# A nanobody against a polymerase beta nucleotidyltransferase domain

An aspartate stood out in this binding site, a charged residue on a β-strand bordered by phenylalanines and leucines. The target was a polymerase beta nucleotidyltransferase domain-containing protein from the Patescibacteria group. All structures and binding effects here were computed, and however plausible, none was measured.

Target sequence: MPRQTHEASLRKALARYRPSRAYLFGSRTRGDADAESDIDLLLIKETSQPFLERLKEFALLLPKDLPRVDAFIYTPEEFETMQERENPLVMRALREGTLLYEASH

Starting nanobody: QVQLVESGGGSVQAGGSLRLSCAASGVTISDYILGWFRQAPGKQREFVAAIGSSSGITYYADSVKGRFTITRDNAKNTMYLQMDSLKPEDTAVYYCNAFRILGLGGFTLYWGQGTQVTVSS

Numbering runs sequentially along each chain, not by an antibody scheme. Each nanobody mutant was compared with the parent sequence, the best design up to that point.

## 1. Phe99Gln

Phe99 in CDR3 lay against the target's helical Leu52, Leu55 and Lys56. With glutamine there, the modelled interface deteriorated sharply. No reliable binding pose emerged, probably because a polar amide covers leucines poorly.

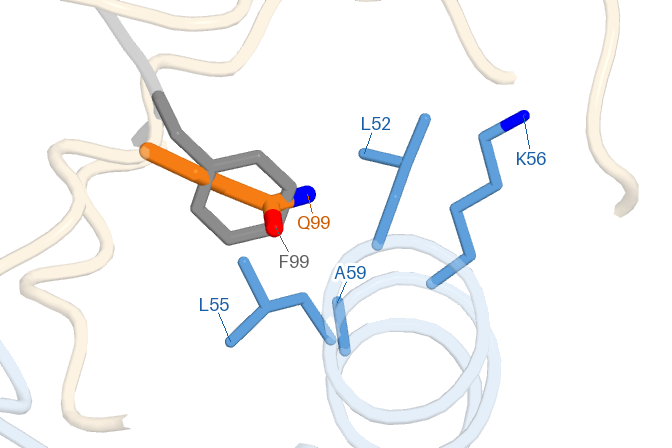
Phe99Gln beside target Leu52, Leu55, Lys56 and Ala59, with the old side chain gray, the new one orange and target residues blue. These views use one predicted model apiece and draw its polar contacts as dashes; the discussion ignores those that don't recur across predictions.

## 2. Phe107Asp

Phe107, also in CDR3, rested on target Lys56 and Ala59. Aspartate was predicted to impair binding severely. The complex could not be modelled with confidence, suggesting that nonpolar coverage mattered more here than a charge complementary to the lysine.

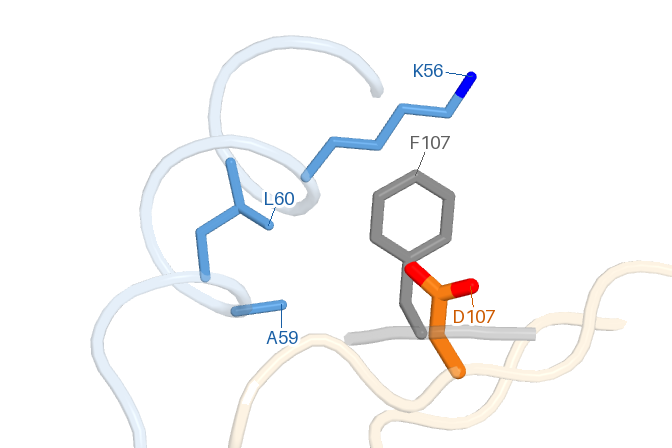
Phe107Asp with target Lys56, Ala59 and Leu60.

## 3. Ser53Asp

Ser53 in CDR2 hydrogen-bonded to target Asp70 through both backbone and side chain. The modelled interface deteriorated greatly with aspartate. No dependable pose was found; replacing a hydroxyl donor with a carboxylate probably turned attraction into repulsion.

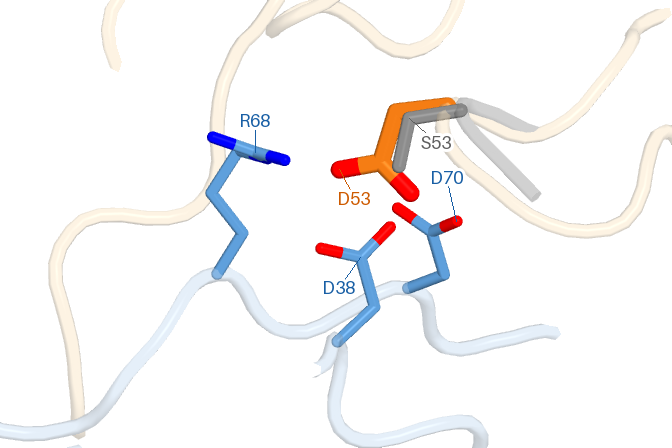
Ser53Asp, overlaid on the parent's pose, with target Asp38, Arg68 and Asp70.

## 4. Ile51Phe

The nanobody's Ile51, in CDR2, only grazed target Phe72. Phenylalanine left predicted binding essentially unchanged, and the parent was kept. The ring's contact was equally marginal, so its bulk apparently added nothing.

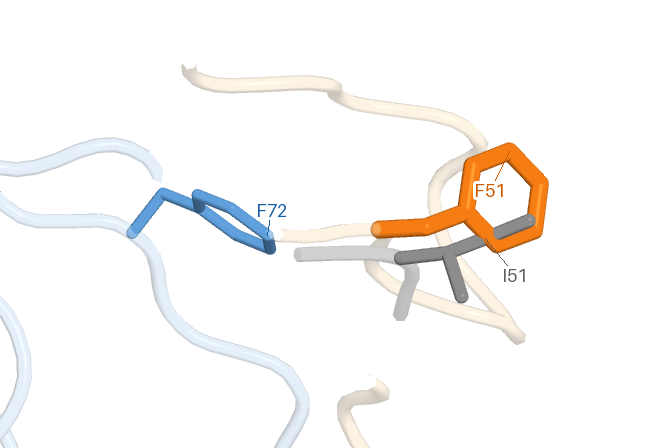
Ile51Phe near target Phe72.

## 5. Gly56Met and Thr58Ser

In CDR2, Gly56 had no lasting target contact, while Thr58 brushed target Tyr74 and Leu89. The modelled interface held level after the paired substitution, which was not retained. Neither new residue engaged the target steadily. Shifts elsewhere may have cancelled out: nanobody Tyr59, for example, gained contact with target Leu89 but lost its hydrogen bond to Glu78.

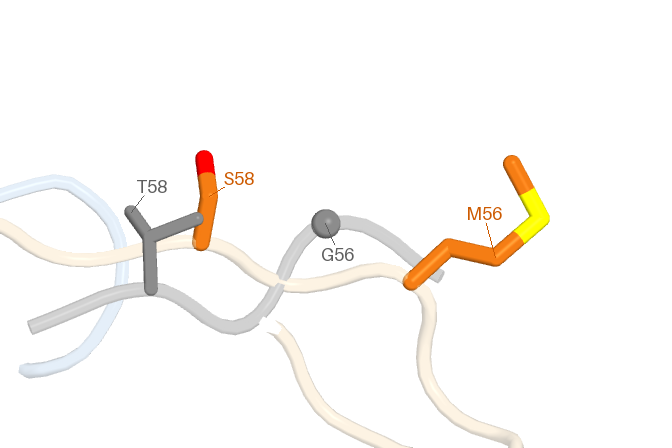
Gly56Met and Thr58Ser, with no target residue close enough to be drawn.

## 6. Phe107Trp

Phe107, the nanobody's cover for target Lys56 and Ala59, became tryptophan. This was predicted to improve binding, and the mutant became the parent sequence. Trp107 kept Lys56 and reached Leu60 in place of Ala59. The broader ring probably covered the helix better, although CDR2 contacts also shifted.

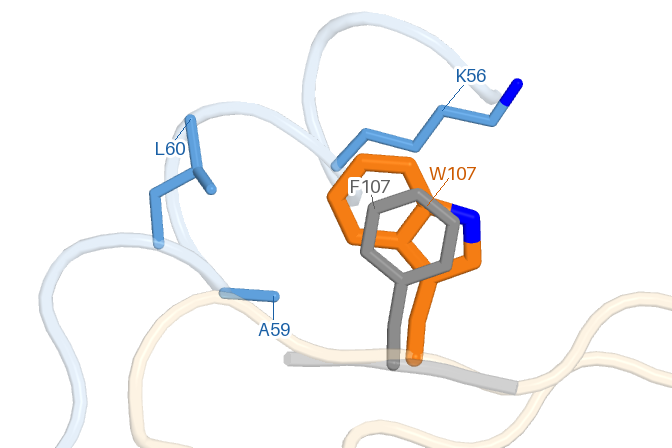
Phe107Trp with target Lys56, Ala59 and Leu60.

## 7. Ala50Pro

Ala50 in CDR2 sat against target Phe51. Proline made the modelled interface deteriorate. It touched target Phe72 instead, and nanobody Tyr59 lost contact with both phenylalanines, suggesting that this spot had little room for anything larger than a methyl group.

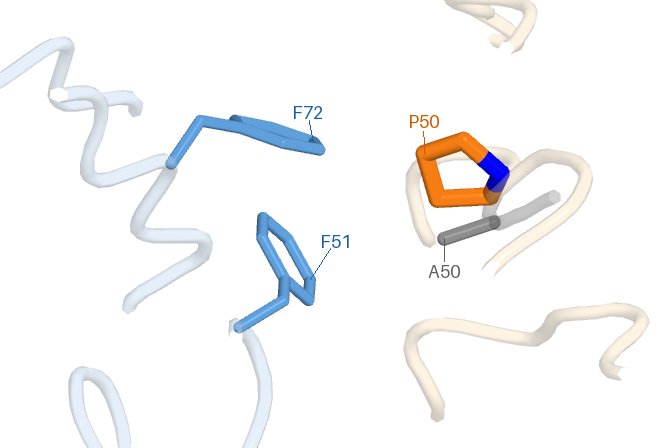
Ala50Pro with target Phe51 and Phe72.

## 8. Gly103Trp

Gly103 in CDR3 skimmed target Ala59, Leu62, Pro63 and Lys64. The prediction for tryptophan was a large loss of binding. The indole leaned on Lys64, but neighbouring Leu104 lost target Pro63. The nanobody's loop may have needed glycine's small size or backbone freedom.

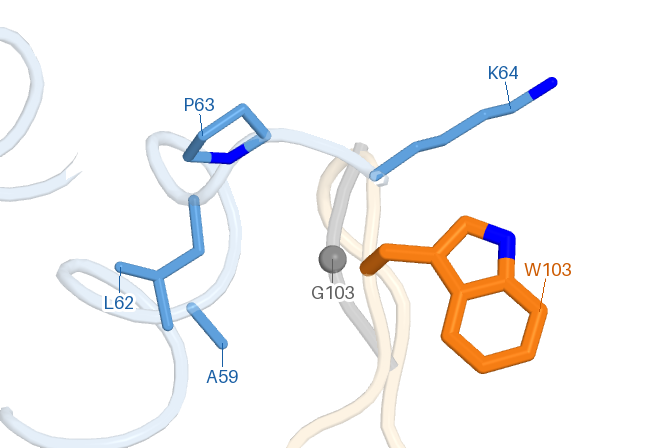
Gly103Trp with target Ala59, Leu62, Pro63 and Lys64.

## 9. Ala50Lys

Ala50, next to target Phe51, was changed to lysine. The modelled interface deteriorated drastically. No trustworthy pose remained, as might be expected from forcing a long, charged side chain into a snug aromatic patch.

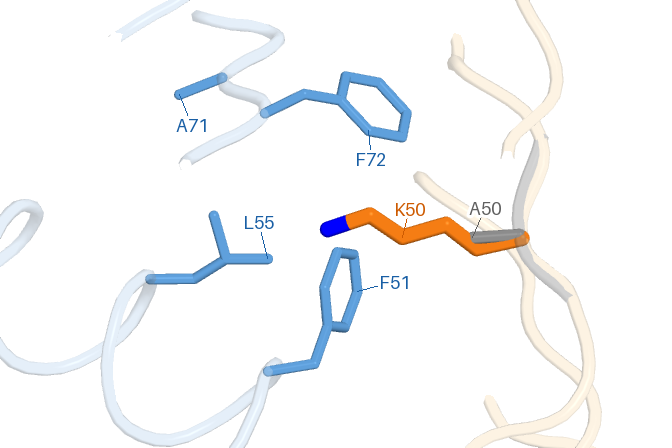
Ala50Lys, overlaid on the parent's pose, with target Phe51, Leu55, Ala71 and Phe72.

## 10. Leu104Asp

Leu104 in CDR3 touched target Pro63 and Lys64 and shared a backbone hydrogen bond with Leu62. With aspartate the modelled interface improved, and the substitution was carried forward. Asp104 kept only the Lys64 contact, while nanobody Gly103 gained a backbone hydrogen bond to that lysine. The new bond and the opposite charges may both have helped, though no salt bridge appeared.

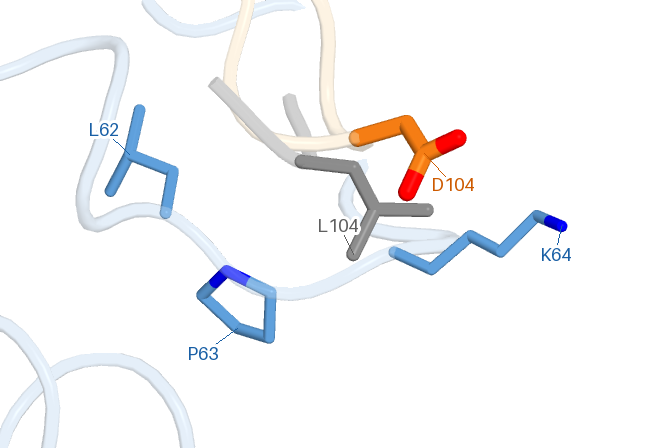
Leu104Asp with target Leu62, Pro63 and Lys64.

## 11. Arg100Ile

Arg100 in CDR3 lay near target Arg68, pairing two positive charges. Isoleucine was predicted to impair binding greatly. It removed the like-charge pairing and rested against Arg68, so the contacts did not explain the loss.

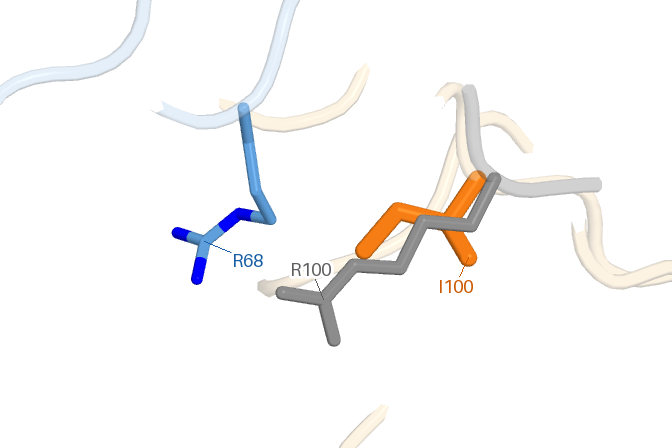
Arg100Ile near target Arg68.

## 12. Ile51Phe

The nanobody's Ile51, still just brushing target Phe72, was again replaced by phenylalanine, now alongside Trp107 and Asp104. This time the modelled interface deteriorated. The ring found no steady partner, and the backbone bond from nanobody Gly103 to target Lys64 gave way to one from Asp104 to Leu62. Any effect was probably indirect, and it depended on the parent.

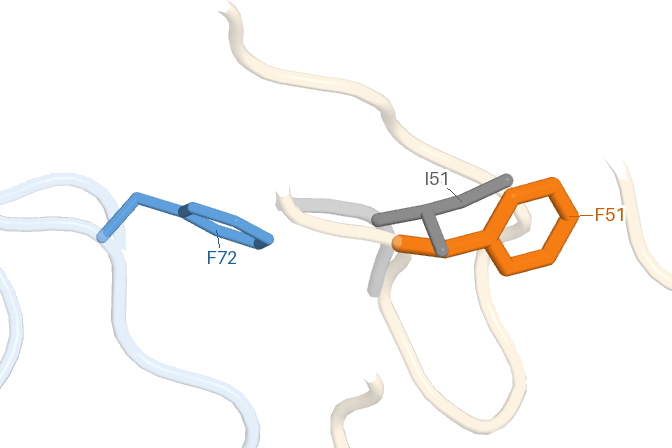
Ile51Phe near target Phe72.

## 13. Tyr59Met

Tyr59 in CDR2 lay among target Phe51, Phe72 and Tyr74 and hydrogen-bonded to Glu78. Methionine made little difference to predicted binding and was not adopted. It touched the same residues without the hydrogen bond, suggesting that nonpolar filling was this position's main contribution.

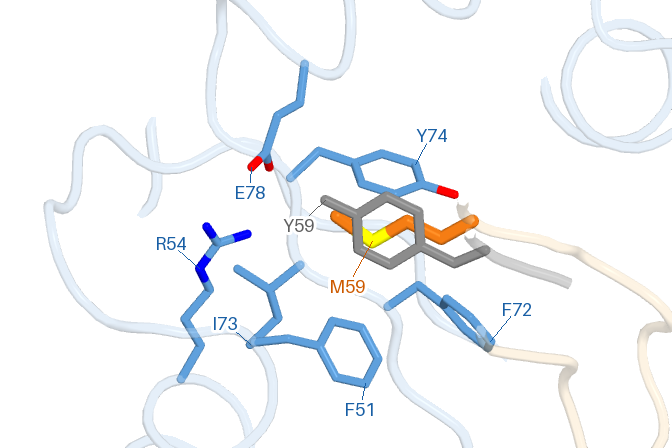
Tyr59Met with target Phe51, Arg54, Phe72, Ile73, Tyr74 and Glu78.

## 14. Leu102Phe

Leu102 in CDR3 had no consistent contact with the target. Phenylalanine was predicted to impair binding. It only grazed target Leu62, and the contacts offered no clear cause for the decline.

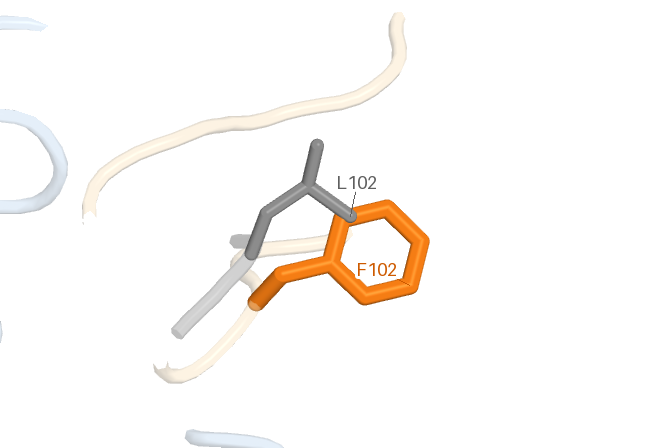
Leu102Phe, with no target residue close enough to be drawn.

## 15. Ser54His and Trp107Val

Ser54 in CDR2 hydrogen-bonded to target Asp38 and Asp40, while Trp107 in CDR3 covered target Lys56 and Leu60. With both substitutions, the modelled interface deteriorated. His54 kept Asp38 but lost Asp40, and Val107 kept Lys56 but lost Leu60. Either loss could have been responsible.

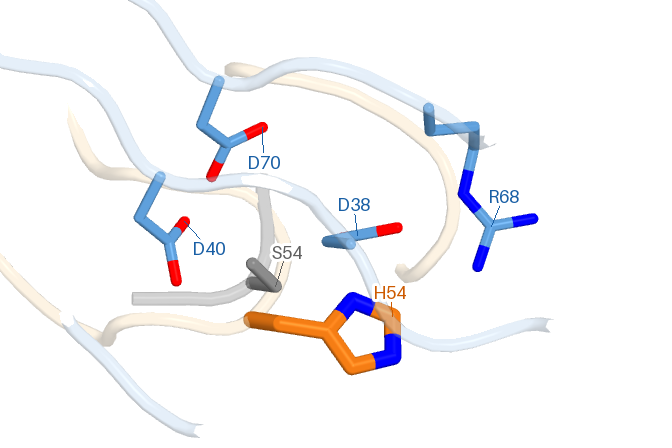
Ser54His with target Asp38, Asp40, Arg68 and Asp70.

## 16. Ile101Phe

Ile101 in CDR3 touched target Ala59 and Val69. Phenylalanine was predicted to improve binding and entered the parent sequence. The ring kept those partners and added Leu55, Phe58, Leu62 and Ala71, apparently filling a hydrophobic pocket between helix and strand. Nanobody Ser55 also gained a backbone hydrogen bond to target Asp70.

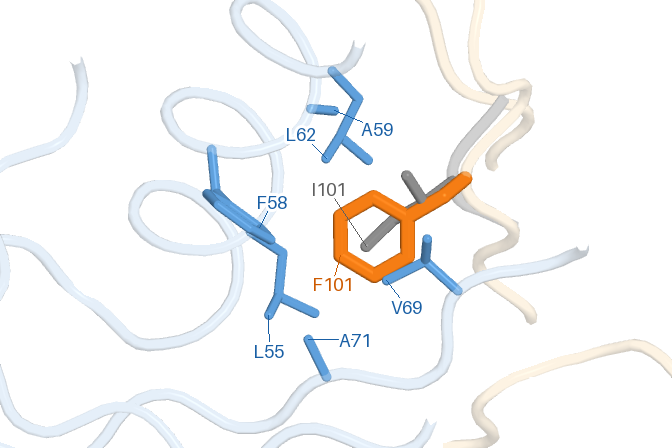
Ile101Phe with target Leu55, Phe58, Ala59, Leu62, Val69 and Ala71.

## 17. Ile57Leu and Asn97Ile

Ile57 in CDR2 contacted target Phe25, Phe72 and Leu89, while Asn97 in CDR3 scarcely reached target Leu52. The modelled interface improved, and both substitutions were kept. Leu57 added target Leu42 to its partners, and Ile97 settled against Leu52 as framework Trp111 lost that contact. Better hydrophobic fit was a likely reason, but neither substitution could be credited alone.

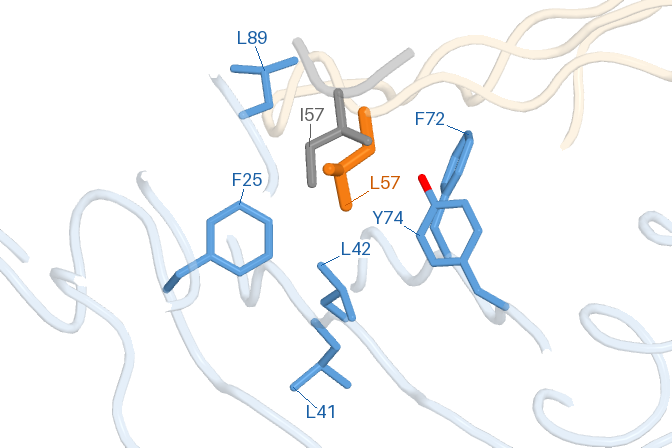
Ile57Leu with target Phe25, Leu41, Leu42, Phe72, Tyr74 and Leu89.

## What this target wants from a binder

The best design combined Ile57Leu, Asn97Ile, Ile101Phe, Leu104Asp and Phe107Trp. Its interface was modelled with confidence, and it was predicted to bind far better than the starting nanobody.

Final nanobody: QVQLVESGGGSVQAGGSLRLSCAASGVTISDYILGWFRQAPGKQREFVAAIGSSSGLTYYADSVKGRFTITRDNAKNTMYLQMDSLKPEDTAVYYCIAFRFLGDGGWTLYWGQGTQVTVSS

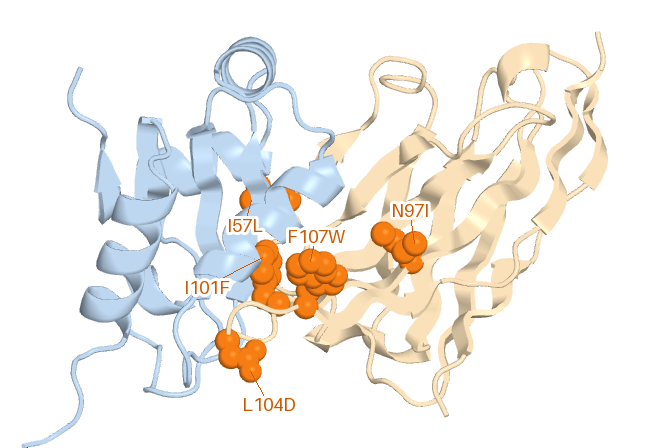
The final complex, with the target pale blue, the nanobody pale orange and side chains that differ from the start shown as orange spheres.

The predictions favored aromatic CDR3 side chains along the target's helix: Phe99 over target Leu52 and Leu55, Phe101 in the pocket beside Phe58, and Trp107 over Lys56 and Leu60. Nanobody Ile97 and framework Phe37 completed the cover of target Leu52. Around target Phe51 and Phe72, the models favored a small residue at nanobody position 50, a sizeable, largely nonpolar one at 59 and an aliphatic one at 57.

The polar parts of the modelled site suited small hydrogen-bond donors, with nanobody Ser53, Ser54 and Ser55 serving the target's acidic cluster of Asp38, Asp40 and Asp70. Nanobody Asp31 formed a salt bridge with target Arg68, and Gly103 and Asp104 met target Lys64.

The predictions argued against glutamine at nanobody position 99, acids at 53 or 107, and proline or lysine at 50. They also disfavored added aromatic bulk at 51, 102 or 103, and isoleucine in place of Arg100, despite that arginine's seemingly unfavorable charge.